Reshaping a minibinder against V-type proton ATPase subunit E

The binder covers a surface of helices, loops and an exposed strand on V-type proton ATPase subunit E from Chloroflexota, where hydrophobic patches lie among charged side chains. All structures and binding outcomes here come from computer prediction, not measurement.

Target: MEKISQAVLSKVKAEAQSITQEAEKKAQEEIEKSKKQKDARLAEEKDRILGEAKEEAARVLAQASIKARQQLSSAKASTIVKIVEGARQELSQVSSDESHLLKLIKEAINALGADKGRIYVSPKDVATAKKLLAADRELSGKILEVRESNIMGGVIAEDVEGKLRIDNTYETRLETLLPKLLPEISKRLFEAQ

Starting binder: MNKLIKKLAKLRDFLPVLKKNYRVYYFDDDGDDDDYEVIDIYEDEDYAEFFENFLEKVEKEDN

A model of the two together, with the target as the first chain:
């Protein structure tokens, strides 16, 4: 009778310990699960933050690259304009070569086709033009007057009535030539490394 | 920059050598300066070859 009573009490204690141990194990499993979920959320949030930061950095670099390219393009254009204007000023300062001026005068007078006309030259070229006419009877027979004009060089020929004008100046020649040279100027200035 | 400006200014020696390149202005019989026609007269030219020859000559002169 007492041995059976002690066996029942021992069995009840063992079952109570088993229930307590299962509850502790289950509680520990819940803590571990919660910790893993927290760690996974932290890792996911870190990856999101880093991803957003990388995307923002890429956008900033792309915008800076676009602005830098626009600024460089604008600076290149401004540099070309300065070079062309400087070249125009240098062209204006030097007297024409005598043989070149003669060629241009002859072209203009032949194109004019008039029996008589006038020519206009730069102030720097007046003496040379008069010398050339004095040496060439055909030209002197066709040219009544040599006048000054504010041109870079070359000649303008005009009939006596002012109805026909031939512009054989450096300005006109440069205006025609320069657009065809700009690609080469730009290439040599900015791409020849 | 100033070196390229001075090189381009040497175009003065080459502008007269271009094939025919002049502009014709024809003014009306009424003498009205506002009424005129403009015709450009030029012959075709290989401007790329012209520019290359120009630059080559200028560079040789610097040496």
């Amino acid at each position: 009778m007492e041995k059976i009573s002690q066996a029942v009490l021992s069995k009840v204690k063992a079952e109570a310990q088993s229930i307590t141990q299962e509850a502790e194990k289950k509680a520990q499993e819940e803590i571990e699960k919660s910790k893993k979920q927290k760690d996974a959320r932290l890792a996911e949030e870190k990856d999101r933050i880093l991803g957003e930061a990388k995307e923002e950095a890429a956008r900033v670099l792309a915008q800076a690259s676009i602005k830098a390219r626009q600024q460089l393009s604008s600076a290149k254009a401004s540099t070309i304009v300065k070079i062309v204007e400087g070249a125009r000023q240098e062209l204006s300062q030097v007297s024409s070569d005598e043989s070149h001026l003669l060629k241009l005068i002859k072209e203009a007078i032949n194109a004019l086709g008039a029996d008589k006309g006038r020519i206009y030259v730069s102030p720097k070229d007046v003496a040379t033009a008069k010398k050339l006419l004095a040496a060439d009877r055909e030209l002197s027979g066709k040219i009544l007057e040599v006048r000054e004009s504010n041109i870079m060089g070359g000649v303008i020929a005009e009939d006596v009535e002012g109805k026909l004008r031939i512009d054989n100046t450096y300005e006109t020649r440069l205006e025609t030539l320069l657009p065809k040279l700009l690609p080469e100027i730009s290439k040599r200035l900015f791409e020849a490394q | 920059m100033n070196k390229l400006i001075k090189k381009l200014a040497k175009l003065r020696d080459f502008l007269p050598v271009l094939k025919k390149n002049y502009r014709v202005y024809y003014f009306d019989d009424d003498g009205d300066d506002d009424d005129y026609e403009v015709i450009d007269i030029y012959e075709d030219e290989d401007y790329a070859e012209f520019f290359e020859n120009f630059l080559e000559k200028v560079e040789k002169e610097d040496n």

The 63-residue binder meets this surface with two helices and a strand. Every swap is in the binder, and each mutant is compared with the working design, the best so far, which changes only when a mutant beats it.

1. R23P changes a strand residue that makes a backbone hydrogen bond with target D167, touches T172 and forms a salt bridge with E175. This mutant is predicted to bind much more loosely, and no reliable bound structure emerges. Proline lacks a backbone NH and a charge, so it probably disrupts both the strand pairing and the salt bridge.

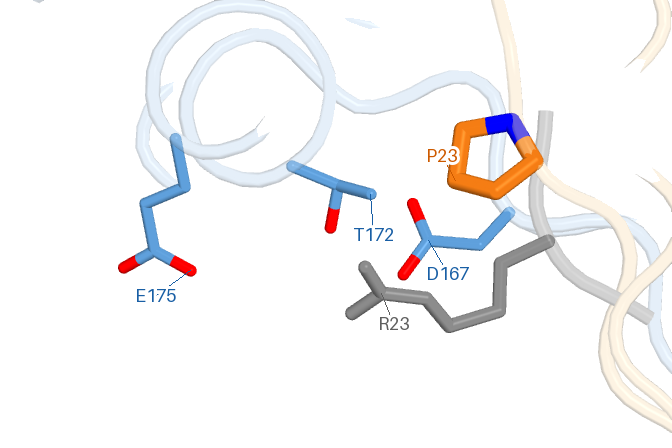
R23P near target D167, T172 and E175, with the old side chain gray, the new one orange and target residues blue. The close-ups each come from a single predicted structure, whose polar contacts are dashed; the text follows the consensus of the predictions, so the two can differ.

2. Y22V replaces a ring lying against target A111, I166 and N168. The swap is computed to be unfavorable. The model cannot place the binder with confidence, perhaps because valine is too short to fill that space.

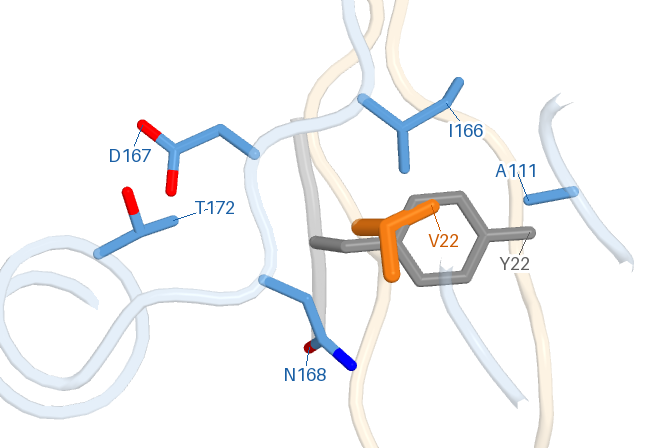
Y22V with target A111, I166, D167, N168 and T172.

3. E59D shortens a second-helix acid that grazes target R188. Basically, this pushes predicted binding nowhere. Aspartate forms a salt bridge with R188, but binder P16 loses a hydrogen bond to target R173, and the two may cancel.

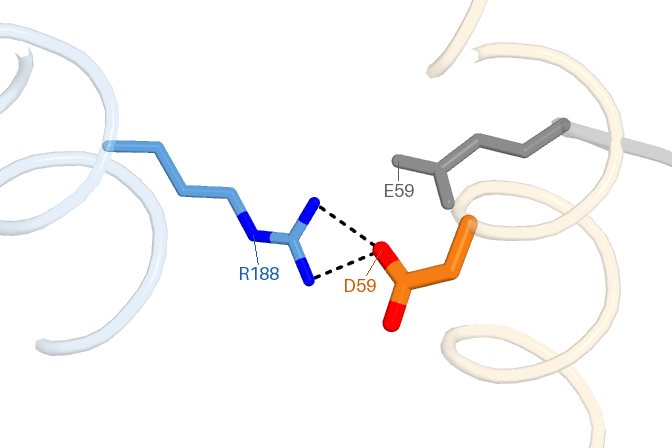
E59D beside target R188.

4. L15Y, K19E and Y26Q come together. L15 rests against target Y170 and R173, K19 brushes R173, and Y26 brushes target K163 and L164. Predicted binding is far looser. With no dependable structure, the loss cannot be assigned to any one swap.

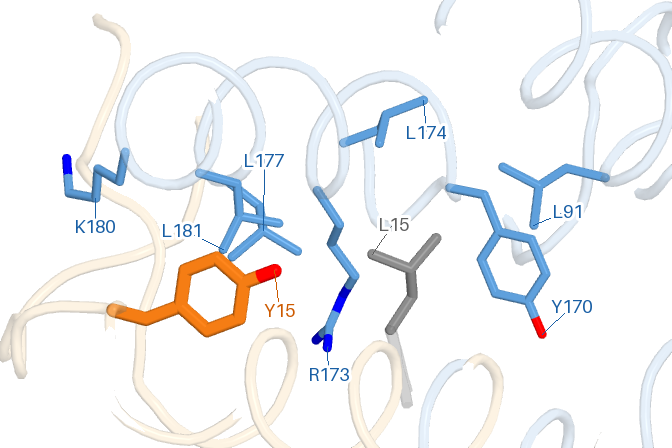
L15Y, with the mutant overlaid on the earlier design's pose, among target L91, Y170, R173, L174, L177, K180 and L181.

5. L15Y now comes alone, replacing the leucine that touches target Y170 and hydrogen-bonds through its backbone to R173. The prediction is unfavorable. Tyrosine holds no stable contact, and contacts shift at the start of the first helix, suggesting that the ring is too bulky here.

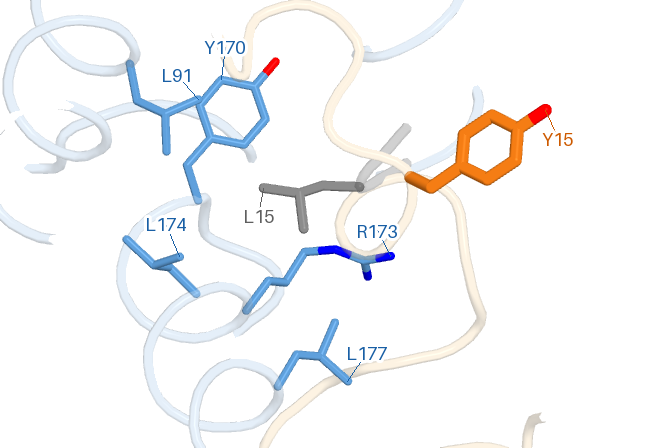
L15Y with target L91, Y170, R173, L174 and L177.

6. L55I alters a second-helix residue lying against target R188. The swap pushes predicted binding upward. Isoleucine keeps that contact, while binder F50 gains target L181 and binder F51 gains R188. Branching nearer the backbone may seat the helix more snugly. I55 enters the working design.

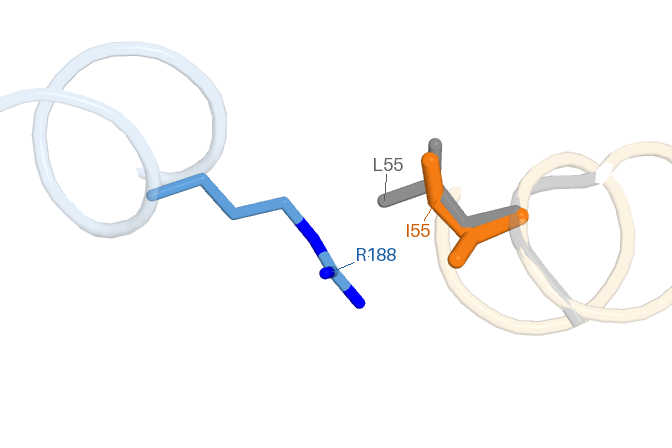
L55I beside target R188.

7. K20G removes a loop side chain that has no lasting target contact. This mutant is expected to bind more loosely. The glycine backbone hydrogen-bonds to target E107, but binder P16 loses its bond to target R173 and binder N21 packs less against target T176. Glycine's flexibility may unsettle its neighbors.

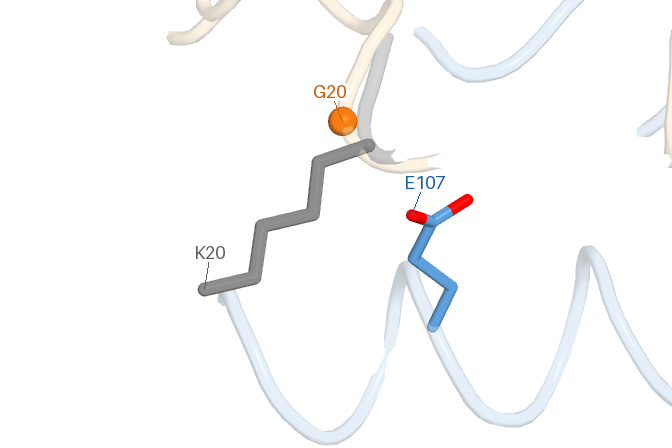
K20G beside target E107.

8. K7M, R23K and F51W come together. K7 has no steady partner, R23 engages target D167, T172 and E175, and F51 touches target L181, E184 and R188. The combination is computed to be favorable. M7 reaches R188, K23 preserves arginine's contacts, and W51 trades R188 for target I185. Added hydrophobic contact plausibly helps, though no swap is isolated. All three are carried forward.

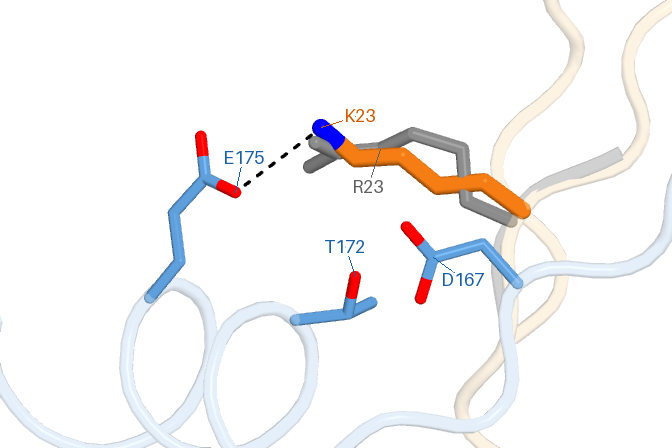
R23K with target D167, T172 and E175.

9. V24I enlarges a strand residue touching target I166. Predicted binding essentially stays put. Isoleucine keeps the same partner, so its extra carbon seems to add little, and binder N21 loses a hydrogen bond to target R173. V24 stays.

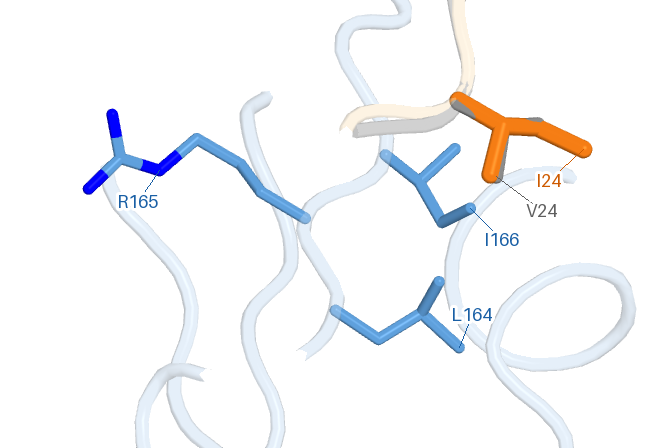
V24I with target L164, R165 and I166.

10. M7L, F27Y and W51F change residues that touch, respectively, target R188; K163 and R165; and L181, E184 and I185. The modelled binding is much looser. L7 loses its contact, Y27 lets go of R165, and F51 reaches only target K180 and L181. Thinner packing is a likely cause, but the swaps cannot be separated.

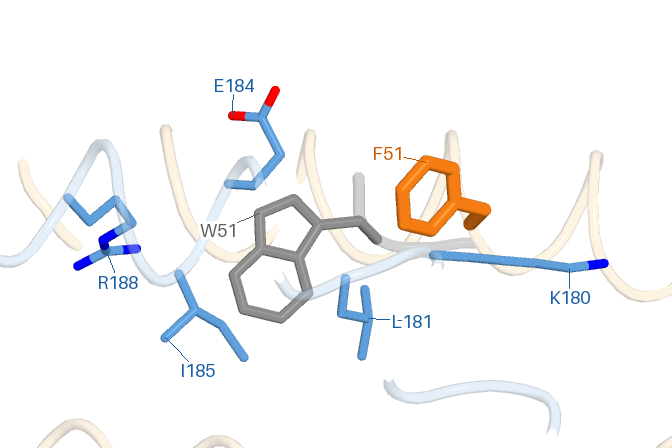
W51F with target K180, L181, E184, I185 and R188.

11. K20G returns on the updated working design, where the lysine still has no firm partner. It is predicted to be strongly unfavorable. The bond to target E107 reappears, but binder L18 and N21 lose backbone bonds to target K103 and R173, respectively. Again, a floppier loop may cost more than the new bond earns.

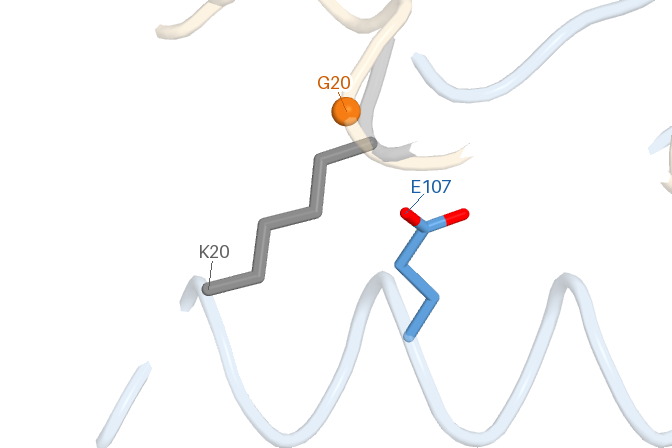
K20G and target E107.

12. A48K lengthens a second-helix residue with no consistent target contact. It pushes predicted binding downward. Lysine only skims target E184, forming no salt bridge, and binder Y42 loses target T176. Other contacts are gained, so the cause is unclear.

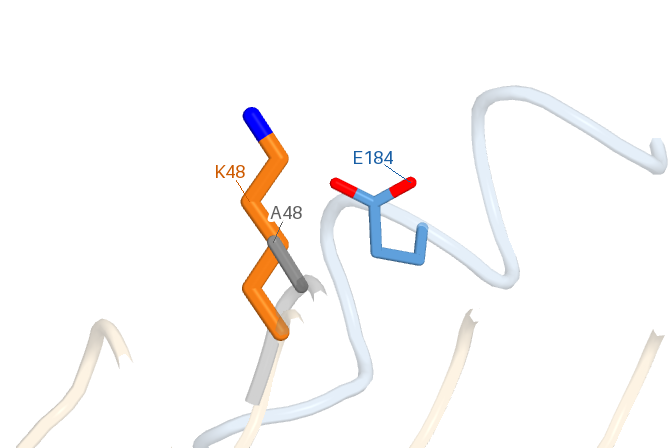
A48K beside target E184.

13. L15F replaces the leucine now nestled against target Y170, R173 and L174. The mutant is predicted to bind far more loosely. Phenylalanine keeps those partners, but binder P16 loses target L104 and Y170, and binder L18 loses its bond to target K103. As with tyrosine, the ring seems too large, here displacing its neighbors.

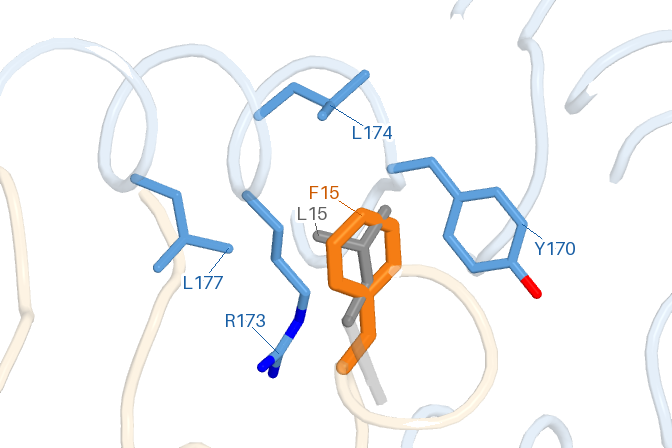
L15F with target Y170, R173, L174 and L177.

14. D13N, K20G and D29E come together. D13 grazes target H100, K20 has no regular partner, and D29 forms a salt bridge with target K163. The computed effect is very unfavorable. N13 changes little, G20 bonds to target E107 and R173, and E29 loses the bridge. Binder L18 and N21 lose the same bonds as in mutant 11, so glycine may explain much of the drop.

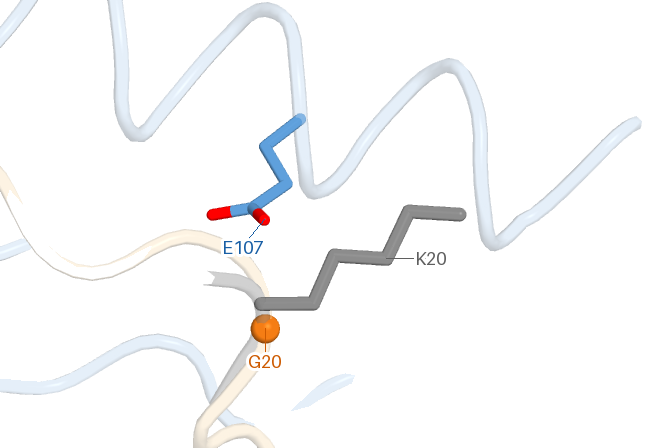
K20G next to target E107.

15. K19Y, D29S and E59D change a lysine that skims target R173 and acids that now form salt bridges with target K163 and R188. Together they push predicted binding sharply downward. Y19 gains a backbone bond to R173, but S29 merely touches K163 and D59 hardly reaches R188. The lost bridges may matter, though E59D alone was neutral on the starting binder.

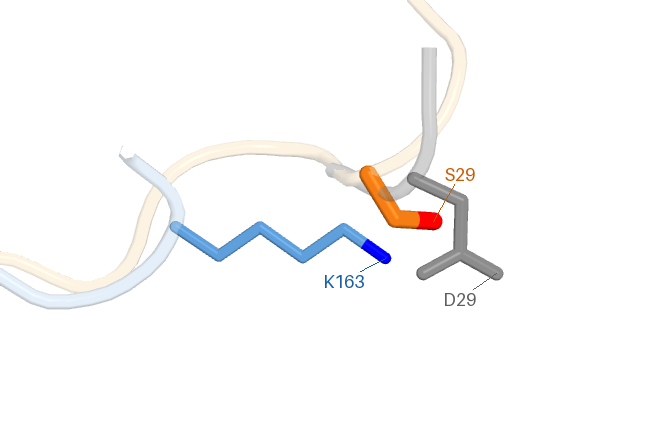
D29S beside target K163.

16. P16V replaces a proline tucked against target H100, L104 and Y170, its backbone bonded to K103. Binding is expected to be much looser. Valine keeps these contacts, yet binder L15 loses target L174 and binder F50 loses target L177 and L181. Proline's rigidity probably shapes the end of the first helix in a way valine cannot.

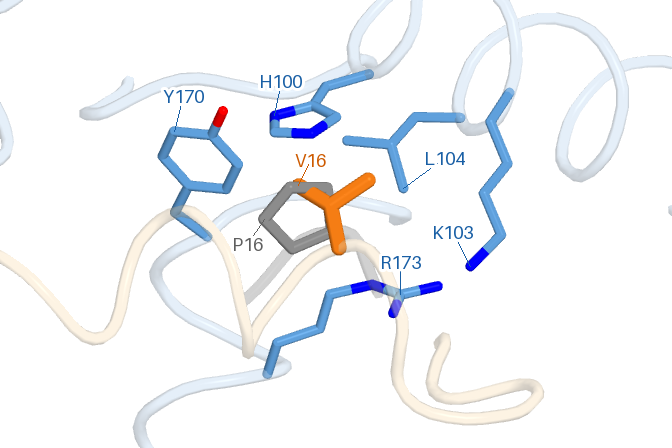
P16V with target H100, K103, L104, Y170 and R173.

17. L4H changes a first-helix residue touching target I83 and L189. The prediction is favorable. Histidine keeps both partners, while binder I5, L8 and W51 gain target E90, I83 and R188, respectively. The flat, more polar ring may let the helices settle closer. H4 joins the working design.

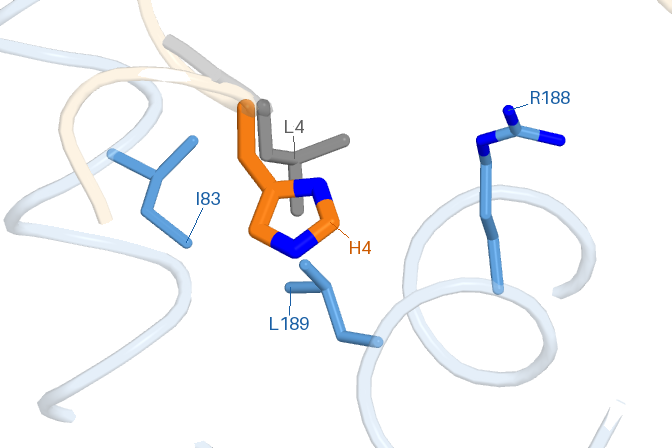
L4H with target I83, R188 and L189.

18. H4L, F27L and I55L put leucine at positions touching, respectively, target I83 and L189; K163 and R165; and R188. This pushes predicted binding downward. L4 and L55 keep their partners, but L27 loses R165, and the gains at binder I5 and L8 vanish. Undoing two earlier improvements could account for the result, leaving the role of F27L uncertain.

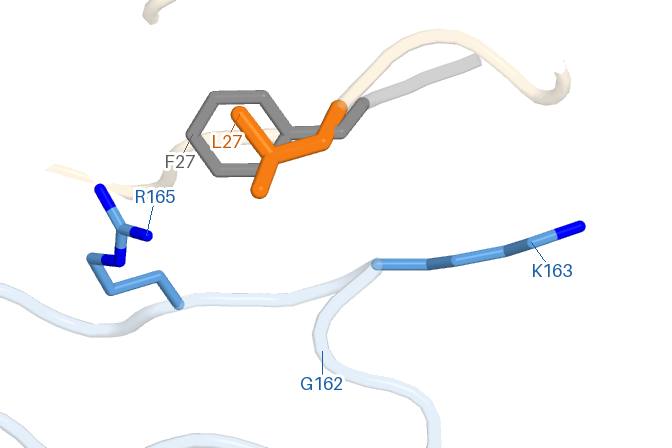
F27L with target G162, K163 and R165.

The best design is mutant 17, carrying L4H, K7M, R23K, F51W and L55I. Its modelled interface is confident, and it is predicted to bind far better than the starting binder.

Final binder: MNKHIKMLAKLRDFLPVLKKNYKVYYFDDDGDDDDYEVIDIYEDEDYAEFWENFIEKVEKEDN

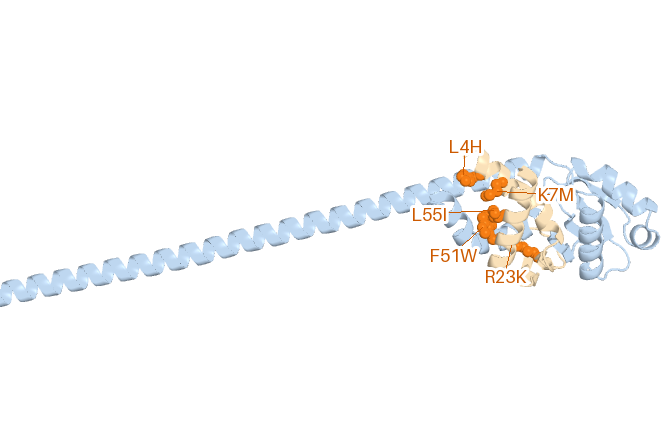
The final complex, with the target pale blue, the binder pale orange and side chains that differ from the start as orange spheres.

Against this target, the predictions favor a binder strand that pairs with target K163, R165 and D167. It works best with a large ring at binder position 22, valine or isoleucine at 24, and arginine or lysine at 23 facing target E175. Around target H100, L104, Y170 and R173, they favor leucine at binder position 15 and proline at 16, followed by a loop that keeps its backbone bonds.

Along target I83 and the helix running from L181 to L189, the preferred binder side chains are histidine at 4 and isoleucine at 55. Methionine at 7 and tryptophan at 51 are supported only in combination, as is keeping F27 and D29 beside target K163. The swaps to avoid are proline at 23, valine at 16 or 22, aromatic rings at 15, glycine at 20 and lysine at 48.